# Fitting a nanobody to a Paraburkholderia OmpA family protein

The target is an OmpA family protein from Paraburkholderia, possibly just one domain of it: MKGIRQLHINGYTDRLGSDAYNQQLSLQRAQTVREYLRNHGVTLPITAQGYGKANPLAECPRKKRDELVQCLAPNRRVEIDFVRDQG

The starting binder is a 115-residue nanobody (VHH): QVQLQESGGGLVQPGGSLRLSCAASGSVSSIIAMGWYRQPPGKQREWVATILNNGTTYYADSVKGRFAISRDNAKNTVYLQMNDLKPEDTAVYYCNALSAGGVSWGQGTQVTVSS

In silico complex, binder last:
Amino acid sequence: MKGIRQLHINGYTDRLGSDAYNQQLSLQRAQTVREYLRNHGVTLPITAQGYGKANPLAECPRKKRDELVQCLAPNRRVEIDFVRDQG
Amino acid sequence: QVQLQESGGGLVQPGGSLRLSCAASGSVSSIIAMGWYRQPPGKQREWVATILNNGTTYYADSVKGRFAISRDNAKNTVYLQMNDLKPEDTAVYYCNALSAGGVSWGQGTQVTVSS
Repeated sequence: MKGIRQLHINGYTDRLGSDAYNQQLSLQRAQTVREYLRNHGVTLPITAQGYGKANPLAECPRKKRDELVQCLAPNRRVEIDFVRDQG
Repeated sequence: QVQLQESGGGLVQPGGSLRLSCAASGSVSSIIAMGWYRQPPGKQREWVATILNNGTTYYADSVKGRFAISRDNAKNTVYLQMNDLKPEDTAVYYCNALSAGGVSWGQGTQVTVSS
């Protein structure tokens, strides 16, 4: 981890459900990832944030419900940002 | 929704080497990290090594310098190269994968280090 001073864990949801629900769910996902990493050797500072339905990877227009839920699966994700030292 | 299959376990003499494989299938694009745990006889399962989706690796102190975790993204497979094996490395080795939906586990593969 040379050059990396911090990790940001960013959680996301699909667009289904309320904004408040999605904000809470995305934060919980990020927190779960943070806890896993802390238990698996990562000693760097880790922040966890939820962004709800923001930044979708898939839009899935005109899908019926069963196909829509599966099509939106890529949006139900967590991303890790590796914050580097200046250099 | 992620399925994991370990392979490569067996019997090996002290000082020997063994390479474990863990093939992932299902929703593999959602995987954030993969890792190895082991359960020695009569003991609790303990963490061994982890690889993040960017390739960064972490190791338990007991295996640093002897074990190496690596990943083949084309095959969705994670490997654990175990060198300079010792009797205390004897355990069932489990692969796991972390995704947004939680942690998935494999069935385990036995590694026995004995004279």

Residues are numbered sequentially along each chain, without an antibody numbering scheme. Every structure here is computed, and every verdict on binding is a prediction from a modeled interface, not a measurement.

The site spans a target helix carrying V33 and Y36, the loop after it (H40, G41, V42), the strand residues V78, I80 and F82, and the N-terminal M1. The binder's CDR3 lies against the helix, while I32 of CDR1 sits between helix and strand. CDR2 reaches F82, M1 and the loop, and framework residues Y37 and W47 meet the target's H40.

Each step mutates the best design so far, called the parent sequence, and is compared with it.

## Step 1: T56S and Y58H

As a result of T56S and Y58H in CDR2, predicted affinity toward the target is gained. The binder's Y58 rests on the target's M1, G41 and V42. The smaller H58 gives up M1 but adds a hydrogen bond to the G41 backbone, and S56 touches M1 as threonine did.

Elsewhere, the binder's W47 loses the target's G41, and its L52 loses F82. The new hydrogen bond is a plausible source of the gain, though neither mutation is tested alone. Both enter the parent sequence.

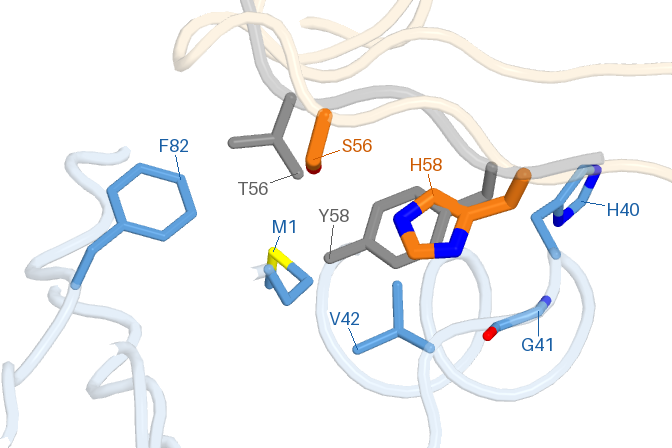
T56S and Y58H near the target's M1, G41 and V42, with old side chains in gray, new ones in orange and target residues in blue. The close-ups each come from a single predicted structure, whose polar contacts are dashed; some don't hold up in repeat predictions, and the text doesn't count them.

## Step 2: L98F

With L98F installed in CDR3, the binder is predicted to be far inferior. Leucine lies against the target's V33 and Y36, whereas the phenylalanine variant cannot be placed reliably on the target. The larger, more rigid ring may be hard to accommodate in this sequence, and the mutation is dropped.

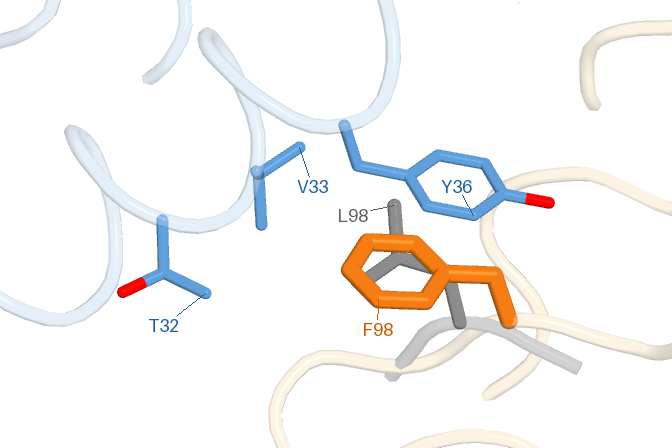
L98F beside the target's T32, V33 and Y36.

## Step 3: T50P and L98F

Relative to the parent sequence, T50P and L98F make a much poorer predicted binder. T50 in CDR2 normally touches the target's H40, but again no dependable complex emerges. Proline could disturb the binder's strand here, although L98F alone already gives this result. Neither is kept.

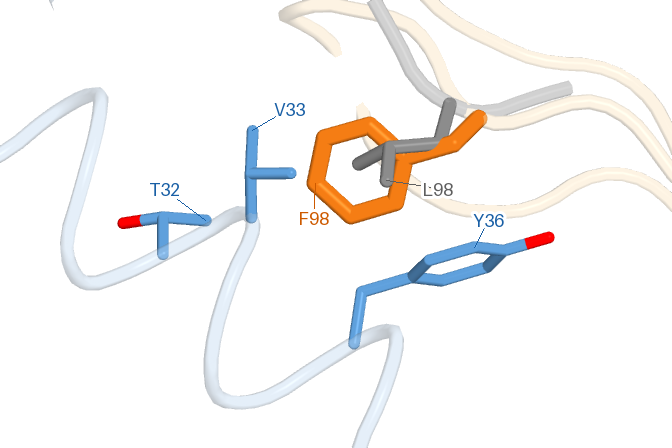
L98F with the target's T32, V33 and Y36.

## Step 4: V103T

As far as predicted binding goes, V103T in CDR3 is about neutral. Threonine has nearly the shape of valine, with a hydroxyl replacing a methyl, and it keeps the contact with the target's Y36. The position seems to tolerate some polarity. The parent sequence stays as it is.

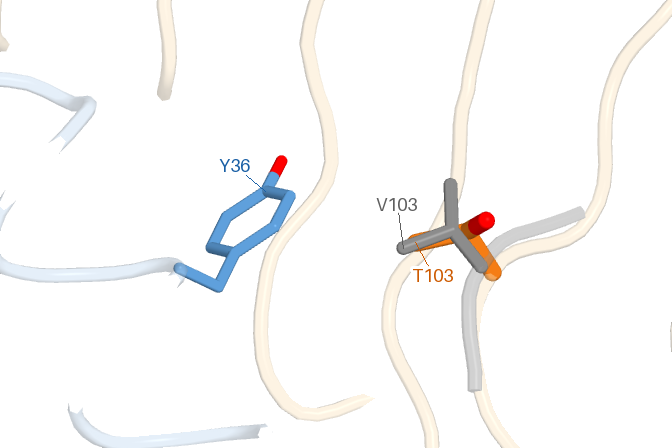
V103T next to the target's Y36.

## Step 5: N53V, L98F and V103T

The verdict on N53V, L98F and V103T is improved predicted binding. In CDR2, N53 only grazes the target's F82, while V53 settles a nonpolar side chain against that ring. F98 covers the target's T32 as well as V33 and Y36, and T103 no longer makes a consistent contact.

The binder's A33 now meets the target's Y36, and its N96 loses a hydrogen bond to that tyrosine. The binder's I32 and A100 let go of the target's V78 and R77, respectively.

Given step 2, the effect of F98 evidently depends on its companions. Perhaps V53 supports a slightly different seating with room for the ring, but the credit belongs to the combination. All three are carried forward.

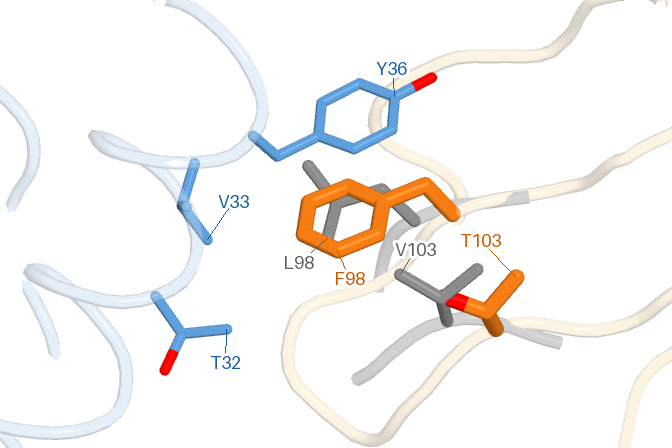
L98F and V103T by the target's T32, V33 and Y36.

## Step 6: I32L, H58G and F98I

As a result of I32L, H58G and F98I, much predicted affinity is lost. The binder docks differently: position 98 leaves the target helix for V78, E79 and I80, and position 32 moves from the target's V33 to I80 and F82. G58 merely brushes the target's H40, without the hydrogen bond to G41.

Removing two rings at once may release the contacts that hold the original orientation. The set is discarded.

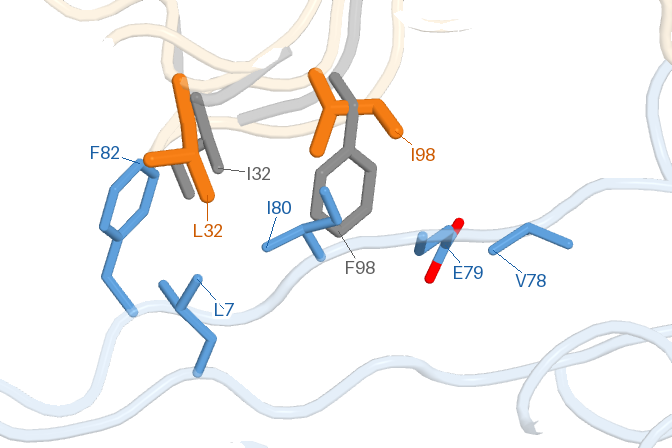
I32L and F98I near the target's V78, E79, I80 and F82, with the old binder overlaid on the new pose.

## Step 7: V28I, V53S and S56T

With V28I, V53S and S56T installed, the binder is expected to be far weaker. Position 28 in CDR1 has no lasting contact either way, and T56 meets the target's M1 just as serine does. The clearest change is at 53, where the small, polar serine hardly reaches the target's F82. Lost hydrophobic contact there is the likeliest explanation, and none of the three is retained.

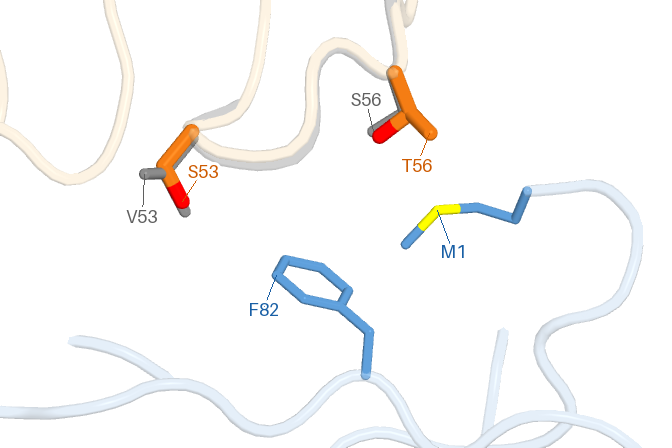
V53S and S56T with the target's F82 and M1.

## Step 8: I32D, L52T and H58W

Relative to the parent sequence, I32D, L52T and H58W make a far poorer predicted binder, with no trustworthy placement. Aspartate brings a charge to a position facing the target's nonpolar V33. Threonine shortens the CDR2 leucine that now rests on the target's L37, and tryptophan adds bulk where histidine bonds to G41. Any of these could be responsible, and all are dropped.

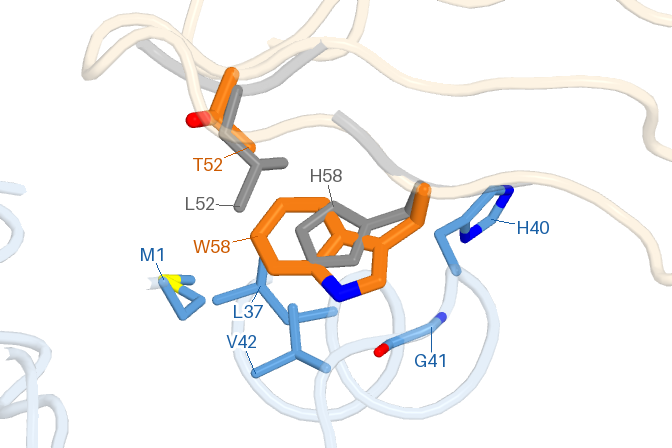
L52T and H58W near the target's L37, G41 and V42, with the variant overlaid on the earlier design's pose.

## Step 9: S56N and F98H

As far as predicted binding goes, S56N and F98H are strongly detrimental, and the model settles on no clear complex. Histidine keeps a ring at 98, but a smaller, more polar one that may suit the target's V33 and Y36 less well. Asparagine puts a larger polar group beside the target's M1. Their effects cannot be separated, and the parent sequence stands.

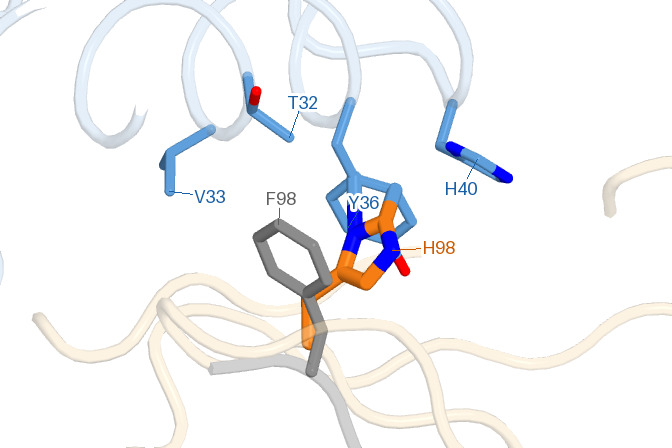
F98H alongside the target's T32, V33, Y36 and H40.

## Step 10: V53I, S56Y and N96L

The verdict on V53I, S56Y and N96L is sharply reduced predicted binding. Two mutations enlarge side chains already touching the target, at F82 and M1, while the third replaces a CDR3 amide at the edge of the target's Y36. Crowding is conceivable, particularly from tyrosine, but the docking is too uncertain to show it. None is adopted.

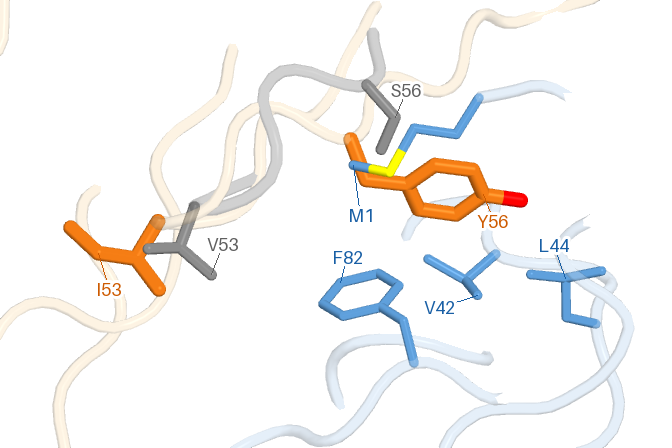
V53I and S56Y near the target's M1, V42 and F82.

## Step 11: I32V and F98Y

As a result of I32V and F98Y, predicted affinity falls steeply, and no reliable binding mode is found. Both changes look conservative. Valine removes a carbon from the contact with the target's V33, and tyrosine adds a hydroxyl to the ring lying on the helix. This region may demand a close fit, so the parent sequence is unchanged.

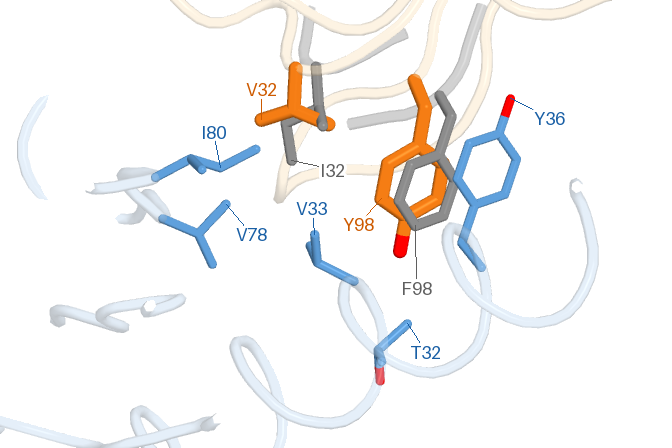
I32V and F98Y with the target's T32, V33, Y36, V78 and I80.

## Step 12: N54V, S56Q and A100P

With N54V, S56Q and A100P installed, the binder is predicted to be much worse and has no well-defined position. In the parent sequence, these residues touch the target's F82, M1 and V78, respectively. Valine and proline both restrict the backbone and could reshape their loops, while glutamine needs more room than serine. All three are set aside.

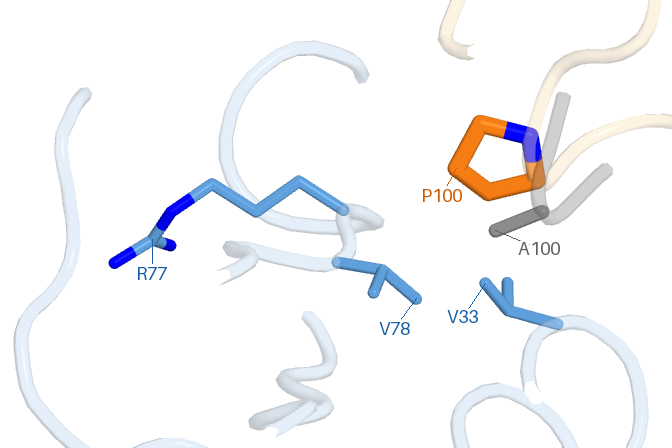
A100P near the target's V33, R77 and V78.

## Step 13: N54W and F98L

Relative to the parent sequence, N54W and F98L make a far poorer predicted binder. Where N54 touches only the target's F82, tryptophan spreads across M1, L7, L37, I80 and F82. However, the binder's V53 loses F82, its S56 loses M1, and leucine at 98 gives up the target's T32.

New contacts from the binder's H58 and A100 to the target's H40 and R77 apparently fail to compensate. Neither mutation is kept.

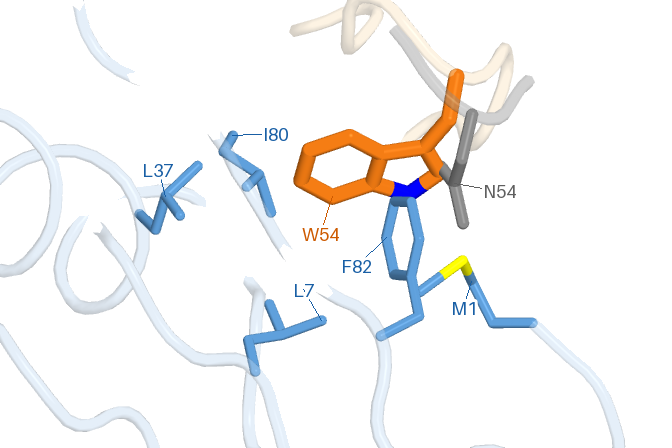
N54W among the target's M1, L7, L37, I80 and F82.

## Step 14: I32L

As far as predicted binding goes, I32L is beneficial. Isoleucine in the parent sequence touches only the target's V33, while leucine also reaches V78 and I80. The binder's T50 gains contact with the target's Y36 too.

Leucine has the same size as isoleucine but branches farther from the backbone, which seems to help it bridge helix and strand. This suggests that the loss in step 6 arose from its companions. L32 joins the parent sequence.

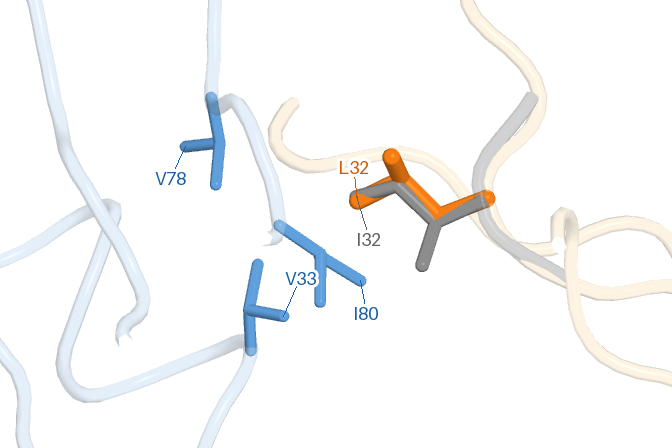
I32L against the target's V33, V78 and I80.

## Step 15: A33T and F98L

The verdict on A33T and F98L is greatly reduced predicted binding. T33 in CDR1 touches the target's Y36 as alanine does, but L98 again misses T32, and the binder's T50 loses Y36.

Some starting contacts return: the binder's L52 meets F82, A100 meets R77, and N96 hydrogen bonds to Y36. The contacts alone do not explain so large a loss, though a missing ring or a crowding threonine could contribute. The pair is dropped.

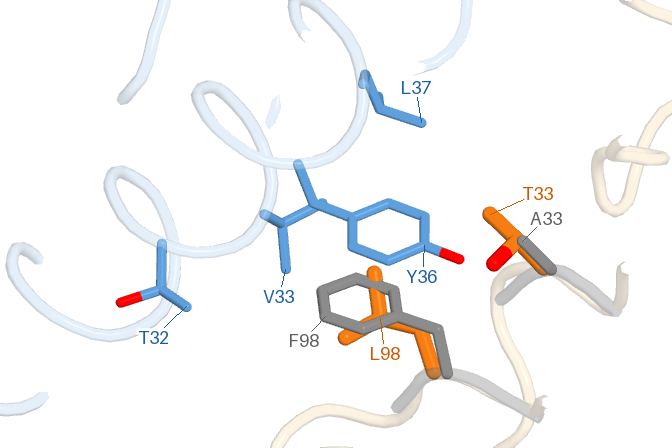
A33T and F98L by the target's T32, V33, Y36 and L37.

## Step 16: T50I, L52T and H58V

As a result of T50I, L52T and H58V, a great deal of predicted affinity is lost, leaving no credible docked structure. Isoleucine adds bulk against the target's Y36 and H40, threonine offers less nonpolar surface to L37, and valine cannot supply histidine's hydrogen bond to G41. The individual costs are unknown, and the parent sequence stays.

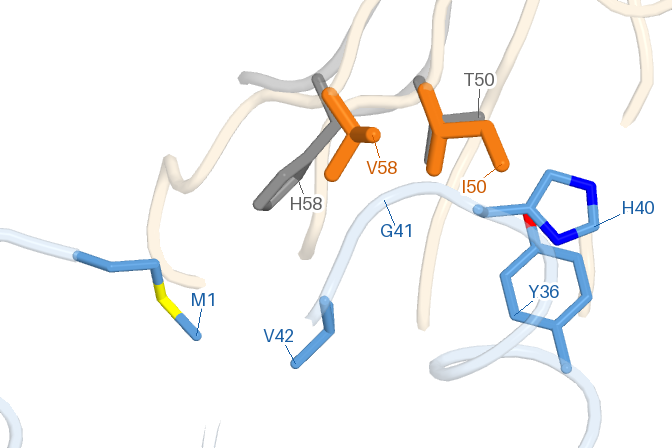
T50I and H58V near the target's Y36, H40, G41 and V42, with the variant overlaid on the earlier design's pose.

## Step 17: N54W

With N54W installed alone, the binder is predicted to be far inferior. Tryptophan again extends from the target's F82 to M1, L7, L37 and I80. Meanwhile, the binder's L32 loses I80, T50 loses Y36, and V53 loses F82.

The ring appears to win its contacts by displacing its neighbors, and it may well account for much of the loss in step 13. N54 stays.

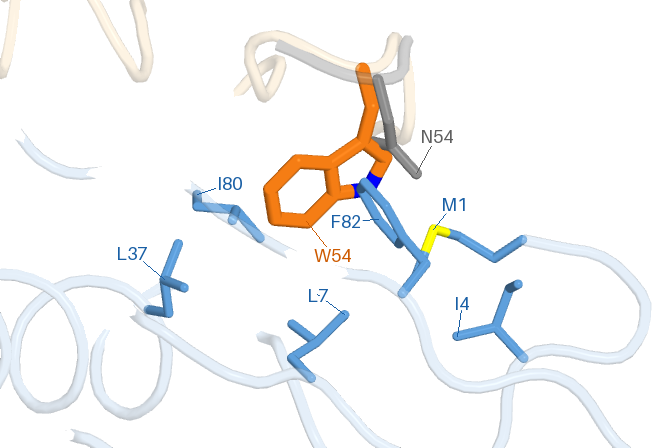
N54W with the target's M1, I4, L7, L37, I80 and F82.

## What this target wants from a binder

The best design comes from step 14 and carries I32L, N53V, T56S, Y58H, L98F and V103T. It is predicted to bind far better than the start, with a confidently modeled interface.

Its sequence is: QVQLQESGGGLVQPGGSLRLSCAASGSVSSILAMGWYRQPPGKQREWVATILVNGSTHYADSVKGRFAISRDNAKNTVYLQMNDLKPEDTAVYYCNAFSAGGTSWGQGTQVTVSS

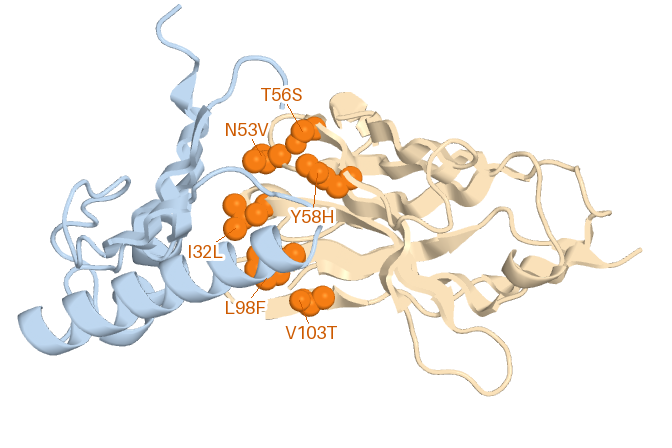
The final complex, with the target in pale blue, the binder in pale orange and side chains that differ from the start as orange spheres.

The predictions favor well-fitted nonpolar side chains on the target's helix and strands. Leucine at binder position 32 bridges V33, V78 and I80, the one gain traced to a single mutation. Valine at 53 covers F82, and leucine at 52 covers L37. Phenylalanine at 98 lies across T32, V33 and Y36, but is favored only in the company of V53 and T103.

At the target's loop, the models favor polar partners: the binder's H58 hydrogen bonds to the G41 backbone, and its Y37 to H40, with W47 and T50 alongside. Compact residues at binder positions 33, 54, 56 and 100 complete the interface.

The clearest things to avoid in these predictions are tryptophan at 54 and phenylalanine at 98 without its companions. Charge at 32, serine at 53, threonine at 52, larger residues at 56, and replacing H58 or the established F98 are also disfavored, though only within combinations. Across these models, a side chain helps most when it adds contact while letting its neighbors keep a good fit.